# Fitting a two-helix minibinder to an archaeal HTH protein

The binder covers a largely helical surface of an archaeal helix-turn-helix (HTH) domain-containing protein, where a stripe of aliphatic and aromatic side chains runs between charged ones. The binder has 66 residues, forming two helices joined by a loop.

Target: MKLRDDCDLKKFLERLKLLEHIQKNSTCSVREIKSEFNINKSGLYRKIDEWASEGLLLKDYGCIEKHFYSHFVVRKTPQLKIELLSLYDELINLFSKKYKEIADFVKSLGTNKKKLKINVIE

Starting binder: QSLELMKKIRAIKKLKKIRSNAEKLYDKLKKNGDDEDYREVIEVLEGFIDNISDSIRVIEKSLALQ

Modelled complex:
């Protein structure tokens, strides 16, 4: 039984927030995203690379400057919108499933207490 | 466009219902309050309610901007 914070849910929400931001703004600098979400820079670059490999984002190097480590912007793709729609459905399912687990655990606690009282009376 | 809007509205409605159920359960457990058996699940519910509220806010901001 898992009653502790769900690390997978927190990672899912972070993914949703970041992708929604990029979808909303269409084009984002890495600095903008890092500042808005207060994310470790190396961790953010890893997420951007992963999502670009999934086709959700484009890394646009349209103007190559002297500072090669931050000379791209992140652009949305048509696939990002499709992914976000899927994420909304998945989010509903994740919270519904987690709530059911919590409710079932609470019910089991009440049943165990009743069983203990019944046994004592007998 | 229209499908996107419907999906966002639907998600907000369903998440708010789940949150309402969680809040009712939380309130019931707090009324029976001192029982150590419930202490951990009360903390889990607080976190759950915070997370689902954060999710609702994300979707509502997206909807309000378009």
């Amino acid at each position: 039984m898992k009653l502790r914070d769900d690390c997978d849910l927190k990672k899912f929400l972070e993914r949703l927030k970041l992708l929604e931001h990029i979808q909303k703004n269409s084009t984002c600098s890495v600095r903008e995203i890092k500042s808005e979400f207060n994310i470790n820079k190396s961790g953010l670059y890893r997420k951007i690379d992963e999502w670009a490999s999934e086709g959700l984002l484009l890394k646009d190097y349209g103007c190559i400057e002297k500072h090669f480590y931050s000379h791209f912007v992140v652009r949305k793709t048509p696939q990002l919108k499709i992914e976000l729609l899927s994420l909304y459905d998945e989010l509903i399912n994740l919270f519904s499933k987690k709530y059911k687990e919590i409710a079932d655990f609470v019910k089991s606690l009440g049943t165990n207490k009743k069983k203990l009282k019944i046994n004592v009376i007998e | 466009q229209s499908l996107e809007l419907m999906k966002k509205i639907r998600a907000i409605k369903k998440l708010k219902k789940i949150r309402s159920n969680a809040e009712k359960l939380y309130d019931k457990l707090k009324k029976n309050g001192d029982d150590e058996d419930y202490r951990e699940v009360i903390e889990v519910l607080e976190g759950f309610i915070d997370n689902i509220s954060d999710s609702i806010r994300v979707i509502e901001k997206s909807l309000a901007l378009q």

All structures and outcomes here come from a computational model, so they are plausible predictions that nobody has verified by measurement.

Each variant is made from, and compared with, the reference: the best design so far. Mutations are always in the binder, and three-letter names denote target residues unless marked otherwise.

## Alanine 22 to isoleucine, aspartate 35 to glutamate, aspartate 37 to glutamine, serine 62 to histidine

Problem: How does this variant compare with the starting design?

Solution: It is predicted to bind far more weakly. Positions 35 and 37 lose their salt bridges to Lys113, and histidine 62 rests against Glu20 and His21 without serine's hydrogen bond. Isoleucine 22 still meets Tyr99, but the binder's Asn21 and Leu25 lose hydrogen bonding and packing there, respectively. No single cause is isolated.

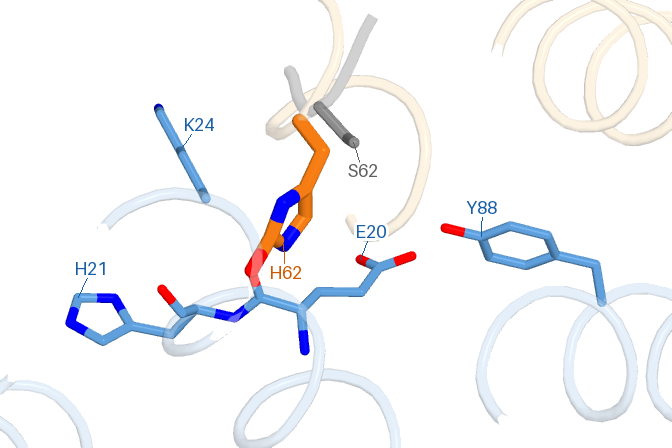
Serine 62 to histidine near Glu20 and His21, with the old side chain gray, the new one orange and target residues blue. In every panel, a dashed line is a polar contact in that particular model; a bond that most other predictions lack is treated as absent in the text.

## Lysine 8 to methionine, asparagine 51 to aspartate

Problem: What does this pair do?

Solution: It is predicted to boost binding, and becomes the reference. Methionine keeps lysine's contact with Tyr88, offering the ring an uncharged partner. Aspartate 51, in the second helix, still touches Leu13 and Phe95 and adds a salt bridge to Lys10, despite the like charge of nearby Asp6. Either mutation could be responsible.

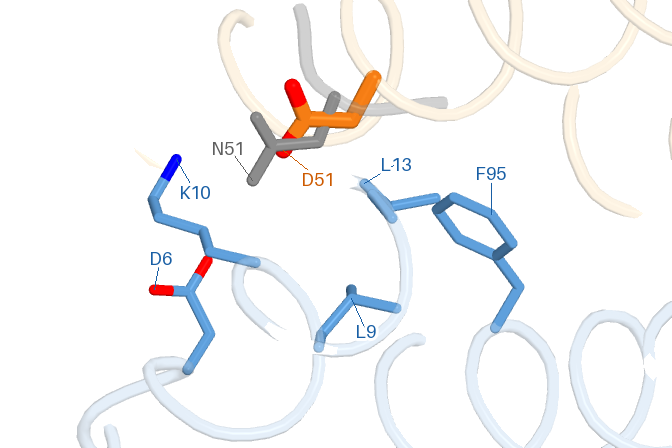
Asparagine 51 to aspartate, with Asp6, Lys10, Leu13 and Phe95.

## Leucine 15 to alanine, aspartate 35 to isoleucine, leucine 45 to phenylalanine, aspartate 54 to alanine

Problem: How does the binder fare with these mutations?

Solution: It is inferior by the score. Leucine 15 lies against Ile92 and Phe95, whereas alanine only grazes Ile92, probably leaving hydrophobic surface poorly covered. Salt bridges from 35 to Lys113 and from 54 to Lys17 also vanish, while phenylalanine 45 adds Val106 to its Ile102 contact.

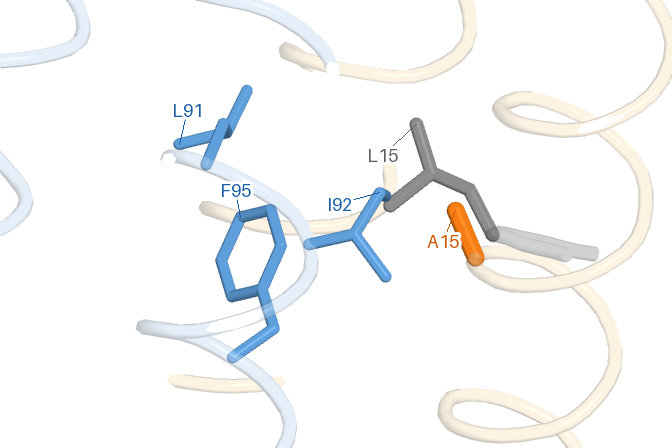
Leucine 15 to alanine, with Leu91, Ile92 and Phe95.

## Glutamate 40 to phenylalanine, phenylalanine 48 to asparagine, aspartate 51 to alanine, leucine 65 to alanine

Problem: What follows from adding one ring and shrinking three side chains?

Solution: Predicted binding is about unchanged, so the reference stays. Position 48 gives up Phe95, Lys98 and Tyr99, keeping Ile102, and 51 retains only Phe95. New packing by phenylalanine 40 on Leu3, Arg4 and Phe105 may compensate. Alanine 65 still reaches Lys24.

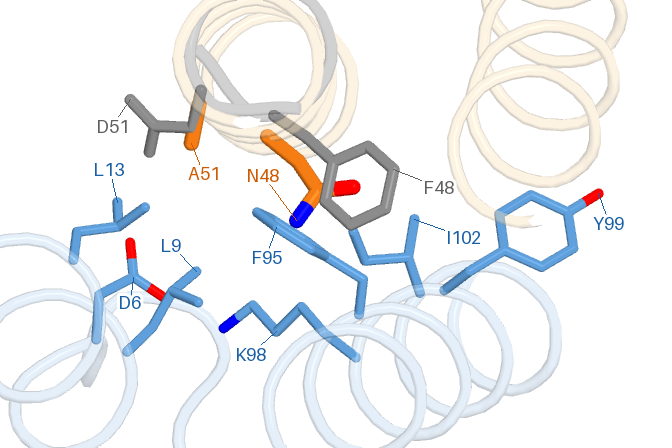
Phenylalanine 48 to asparagine and aspartate 51 to alanine, with Leu13, Phe95, Tyr99 and Ile102.

## Leucine 3 to glutamate, asparagine 32 to glutamate

Problem: Do two extra negative charges matter?

Solution: The variant scores level with the reference and is not kept. Neither position, at opposite ends of the first helix, steadily touches the target before or after, which probably explains the tolerance.

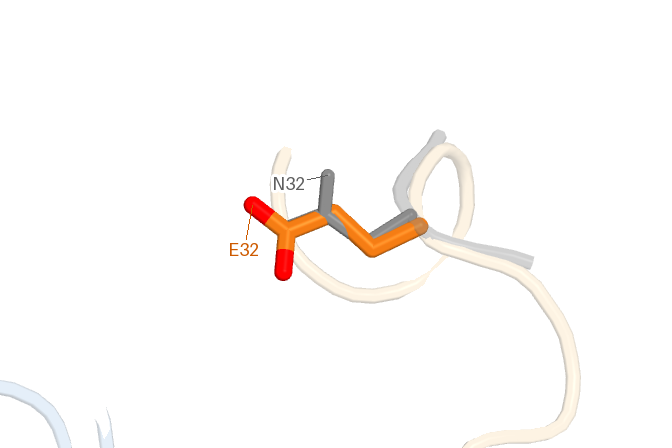
Asparagine 32 to glutamate, with no target residue close enough to draw.

## Valine 44 to serine, isoleucine 52 to leucine

Problem: What happens with these second-helix mutations?

Solution: Predicted binding holds steady, and the reference stands. Serine only brushes Leu3 and Ile102, where valine sits firmly, suggesting that this packing is dispensable. Leucine 52 preserves the hydrophobic contact with Phe95.

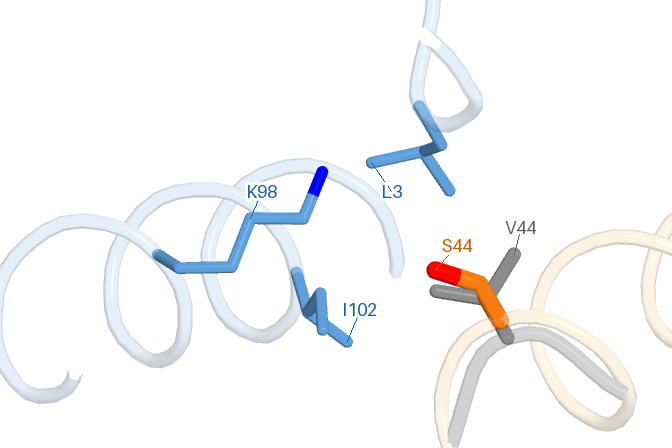
Valine 44 to serine, with Leu3, Lys98 and Ile102.

## Glutamate 4 to lysine, isoleucine 59 to leucine

Problem: How does a charge reversal fare alongside an isomer swap?

Solution: The variant ties with the reference and is set aside. Position 4 trades a salt bridge with Lys81 for one with Glu20 and hydrogen-bonds to Tyr88, so this edge seems to accommodate either charge. Leucine 59 stays against Tyr88.

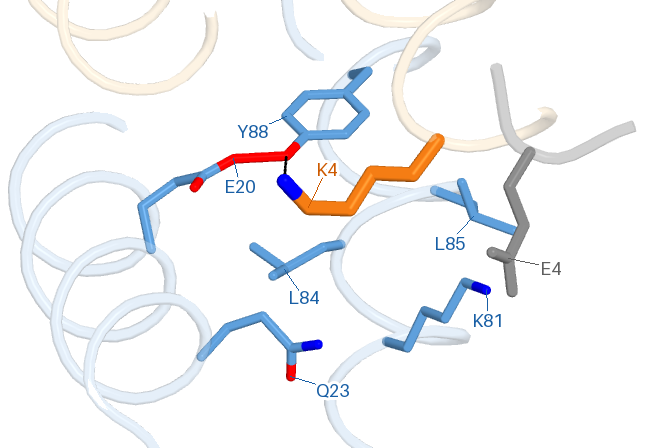
Glutamate 4 to lysine, with Glu20, Lys81, Leu85 and Tyr88.

## Glutamate 4 to lysine, isoleucine 18 to methionine, aspartate 51 to glycine, leucine 65 to arginine

Problem: What is the combined effect?

Solution: These mutations are predicted to diminish binding. The binder adopts a different pose: position 18 moves from Phe95 and Ser96 to Lys98 and Tyr99, glycine 51 has no steady partner, and positions 4 and 65 leave their former sites. Since lysine 4 is tolerated in the previous variant, the others are likelier causes, including glycine's tendency to loosen helices.

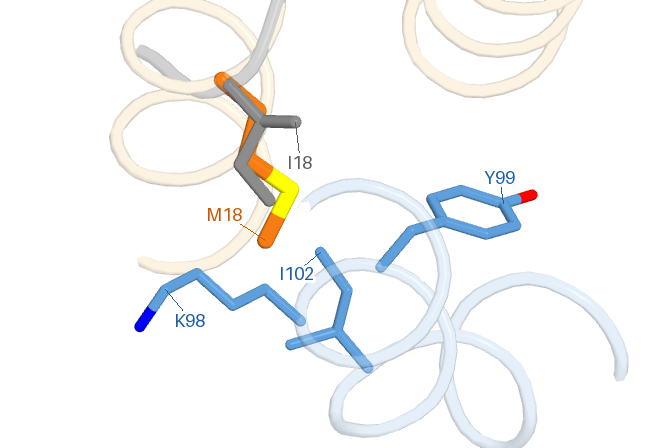
Isoleucine 18 to methionine near Lys98, Tyr99 and Ile102, with the old binder overlaid on the new pose.

## Methionine 8 to lysine, asparagine 21 to lysine, valine 41 to glycine, serine 55 to threonine

Problem: Where does this variant rank?

Solution: It is inferior by the score. Glycine 41 loses valine's firm packing on Leu3, Phe105 and Val106, and position 8 again puts a charge by Tyr88. Both may cost more than is gained as lysine 21 reaches beyond Tyr99 to Ile121 and threonine 55 beyond Phe95 to Leu13 and Leu91.

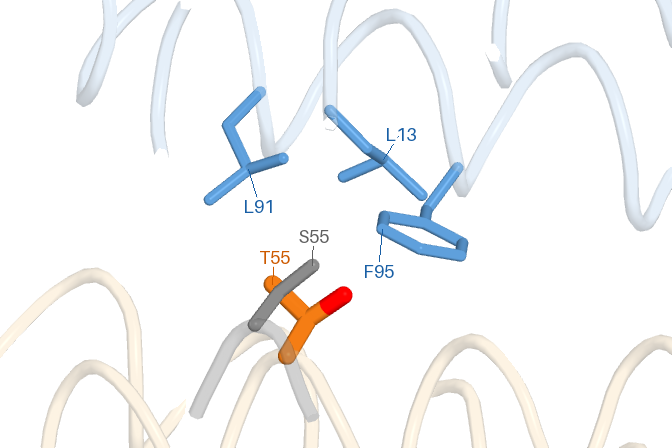
Serine 55 to threonine, with Leu13, Leu91 and Phe95.

## Asparagine 21 to glutamine, aspartate 37 to glutamine

Problem: What do two glutamines change?

Solution: Predicted binding barely moves, and neither is kept. Position 21 still lies on Tyr99 but loses its backbone hydrogen bond, and Lys113 loses its salt bridges to both 35 and 37. These losses alone therefore seem insufficient to explain the first variant's large drop.

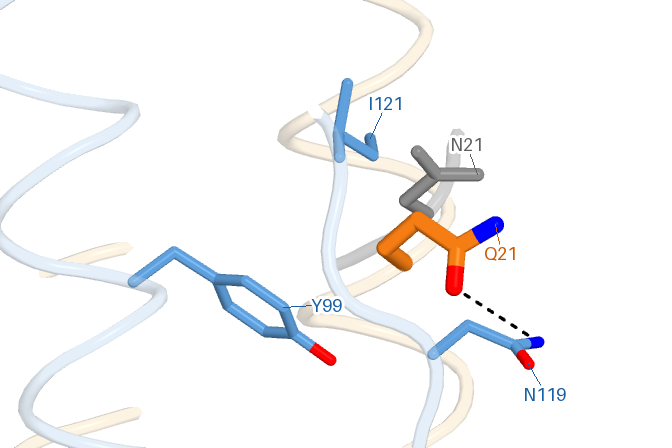
Asparagine 21 to glutamine, with Tyr99, Asn119 and Ile121.

## Glutamate 4 to methionine, alanine 11 to threonine, serine 20 to arginine, phenylalanine 48 to leucine

Problem: How does this set affect the design?

Solution: The variant is predicted to bind more tightly and becomes the reference. Methionine 4 gives up the Lys81 salt bridge but adds Leu84 to its packing on Lys81 and Leu85. Threonine 11 settles against Tyr88 and Ile92, which alanine only skims, and the binder's Lys7 regains a salt bridge to Asp89. Leucine 48 keeps Phe95, Lys98 and Tyr99 but releases Ile102, while position 20 still has no steady partner. Fuller coverage by the first helix plausibly helps, though the credit cannot be divided.

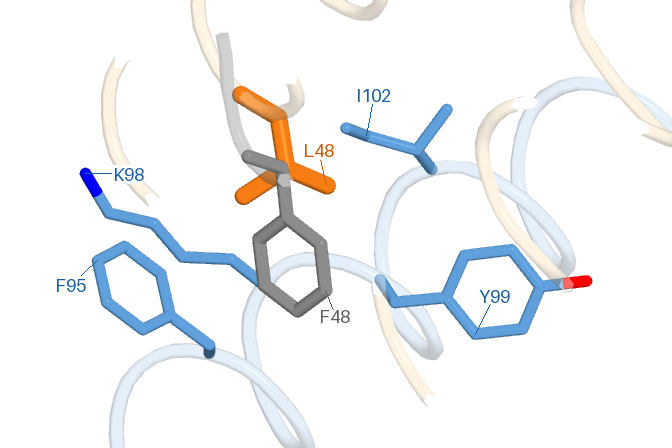
Phenylalanine 48 to leucine, with Phe95, Lys98, Tyr99 and Ile102.

## Methionine 8 to proline, leucine 45 to glutamate

Problem: What do a proline and an acid do here?

Solution: The score is comparable, so the reference remains. Proline touches Leu85 as well as Tyr88, and glutamate stays against Ile102. Proline usually disrupts helices and charges suit hydrophobic patches poorly; the contacts do not explain this tolerance.

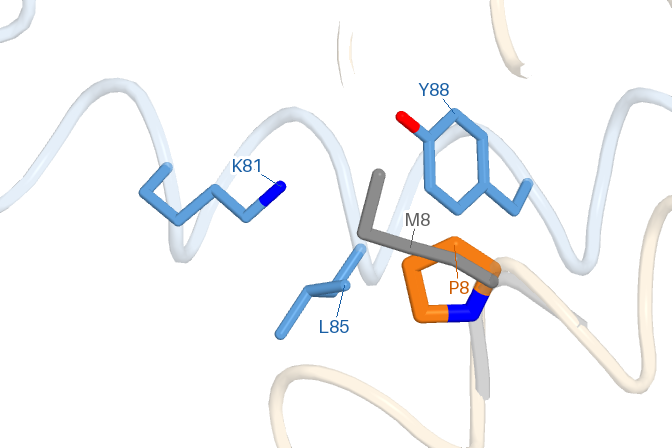
Methionine 8 to proline near Leu85 and Tyr88, with the old binder overlaid on the new pose.

## Leucine 45 to methionine, aspartate 51 to valine, serine 55 to leucine, serine 62 to asparagine

Problem: How does this reworked second helix perform?

Solution: It is predicted to bind more weakly. Methionine 45 gains Tyr99, valine 51 exchanges Leu9 for Leu3 and Arg4, and asparagine 62 adds a hydrogen bond to Lys24. However, position 55 loses Leu91, and the binder's Leu15 leaves Phe95. Added bulk at 55 may crowd this central patch.

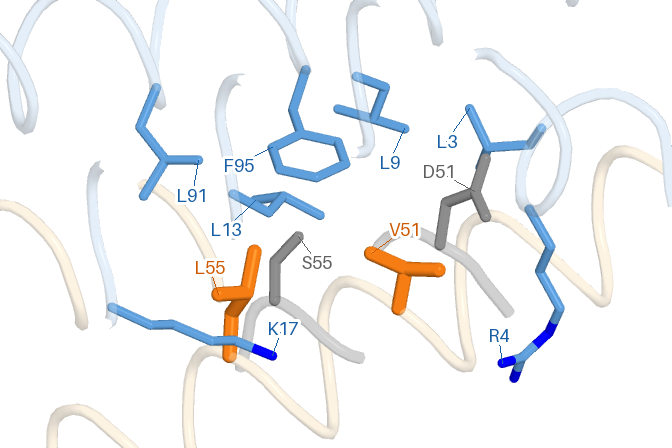
Serine 55 to leucine and aspartate 51 to valine, with Leu9, Leu13, Leu91 and Phe95.

## Methionine 4 to tyrosine, isoleucine 18 to lysine

Problem: What comes of these first-helix mutations?

Solution: They are predicted to diminish binding. Tyrosine keeps methionine's partners and adds a hydrogen bond to Tyr88. Lysine 18 hydrogen-bonds to Ser96 and touches Ile92 but abandons Phe95, making the loss of hydrophobic packing there the likelier cause.

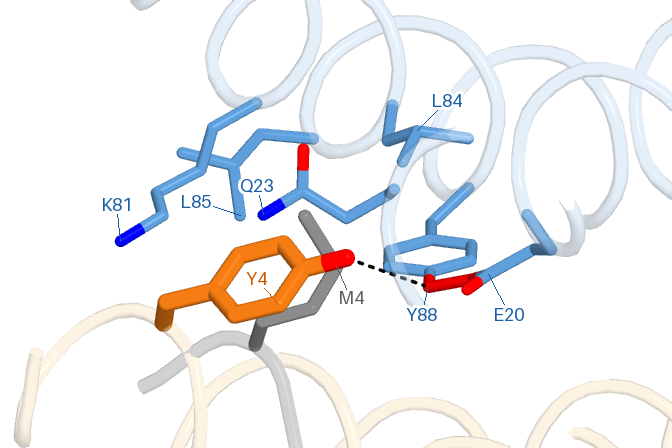
Methionine 4 to tyrosine, with Lys81, Leu84, Leu85 and Tyr88.

## Leucine 3 to phenylalanine, lysine 14 to leucine, alanine 22 to glutamate, leucine 65 to tyrosine

Problem: How does this variant measure up?

Solution: It is on a par with the reference and is not adopted. Position 3 moves from Lys81 to Leu85, while 14 and 22 keep Ile92 and Tyr99, respectively. Position 65 loses its backbone hydrogen bond and most of its packing with Lys24, suggesting that this end contributes little.

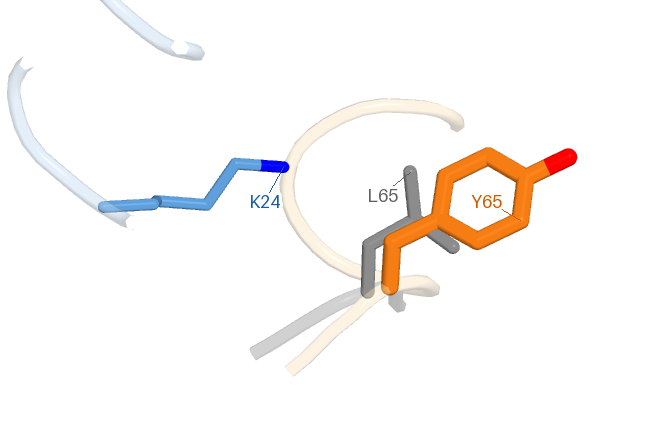
Leucine 65 to tyrosine, with Lys24.

## Threonine 11 to isoleucine, leucine 15 to lysine, leucine 29 to isoleucine, aspartate 51 to valine

Problem: What is the outcome of this combination?

Solution: The variant is far inferior by the score. Positions 11, 15 and 29 keep their partners, but the pose shifts, 51 loses Leu9, and the binder's Lys7 parts from Tyr88 and Asp89. Lysine 15 is a prime suspect because it brings a charge against hydrophobic Ile92 and Phe95, though the other mutations may contribute.

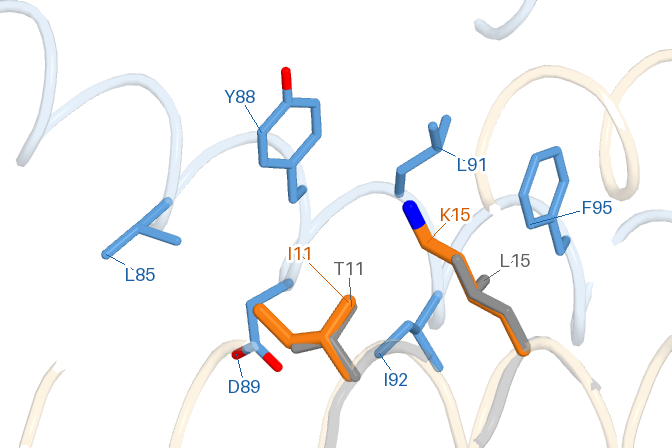
Leucine 15 to lysine and threonine 11 to isoleucine near Tyr88, Ile92 and Phe95, with the old binder overlaid on the new pose.

## Methionine 4 to valine, asparagine 21 to glutamine, leucine 25 to isoleucine, serine 62 to alanine

Problem: Do these mutations alter predicted binding?

Solution: Not appreciably, so the reference holds. Glutamine 21 keeps Tyr99, and isoleucine 25 keeps Tyr99, Ala103 and Val106. Valine 4 reaches only Lys81, and alanine 62 cannot hydrogen-bond to Glu20, so neither methionine's reach nor serine's hydroxyl appears essential.

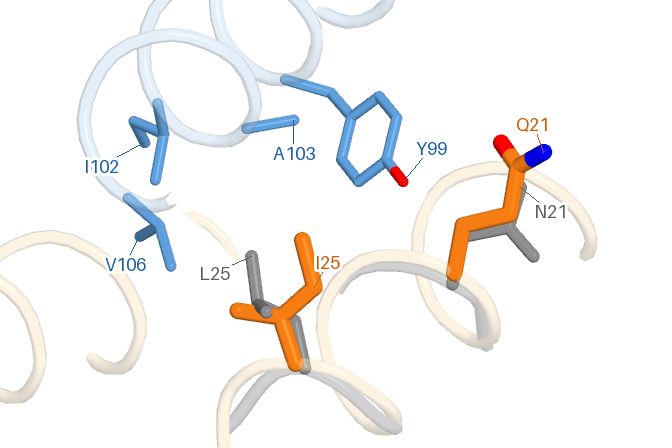
Leucine 25 to isoleucine and asparagine 21 to glutamine, with Tyr99, Ala103 and Val106.

## Lysine 7 to glutamine, aspartate 51 to alanine

Problem: What happens when two charges are removed?

Solution: The binder is predicted to bind more weakly. Glutamine keeps Leu85 and Tyr88 but replaces the Asp89 salt bridge with a hydrogen bond, and alanine 51 loses Leu9. Either could matter, although earlier variants absorb both alanine 51 and the loss of this bridge, so context probably counts.

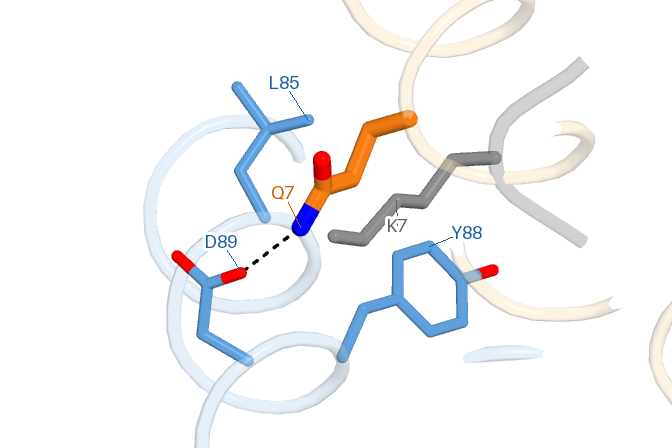
Lysine 7 to glutamine, with Leu85, Tyr88 and Asp89.

## Leucine 25 to tyrosine, valine 41 to glutamate

Problem: What do these longer side chains do?

Solution: Predicted binding is essentially the same, and the reference is retained. Tyrosine extends to Ile118 and Val120, and glutamate reaches past Phe105 to Val106 and Leu109. These gains may be offset as the binder's Leu29 leaves Val106 and its Asp35 loses the Lys113 salt bridge.

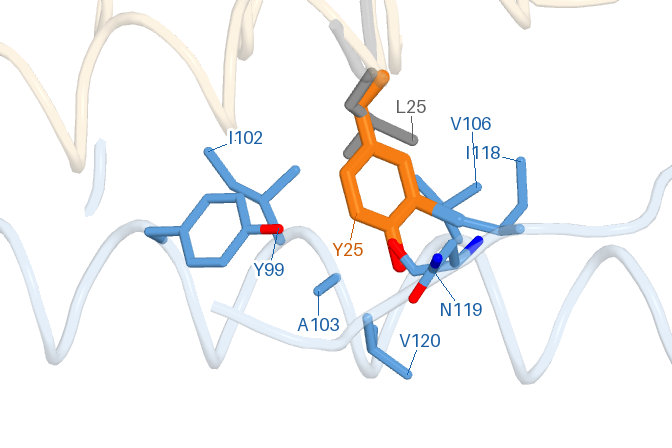
Leucine 25 to tyrosine, with Tyr99, Val106, Ile118 and Val120.

## The best design and what the target wants

Best binder: QSLMLMKMIRTIKKLKKIRRNAEKLYDKLKKNGDDEDYREVIEVLEGLIDDISDSIRVIEKSLALQ

This design is superior to the start by the score, and its interface is modelled with confidence. It carries methionines 4 and 8, threonine 11, arginine 20, leucine 48 and aspartate 51.

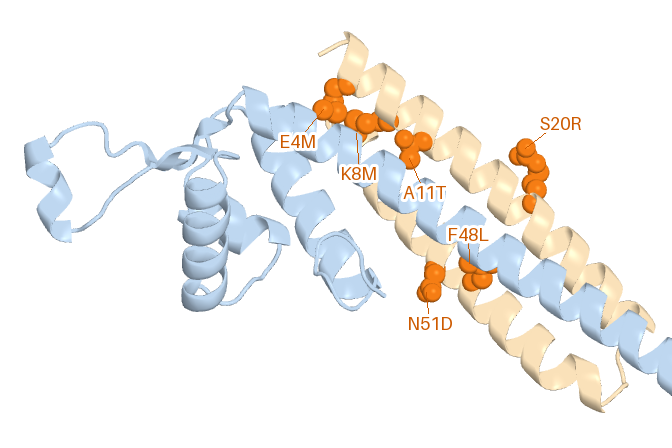
The whole final complex, with the target pale blue, the binder pale orange and side chains that differ from the start as orange spheres.

Because the mutations come in groups, advice on single positions is inference. The predictions favor hydrophobic coverage of the stripe through Tyr88, Ile92, Phe95 and Tyr99. Leucine 15 and isoleucine 18 appear central, since every variant replacing either is inferior. Around them, the preferred arrangement has uncharged residues at 8 and 11 by Tyr88, hydrophobic ones at 25, 48 and 52, a small serine at 55, aspartate at 51, and lysine at 7 facing Asp89.

The predictions disfavor lysine at 15 or 18, alanine at 15, extra bulk at 55 or 62, and glycine within the second helix. Binder positions 3, 21, 32, 44 and 65 look more forgiving, and the Lys113 salt bridges seem dispensable. Extra contacts at the edges are not in themselves predicted to tighten binding.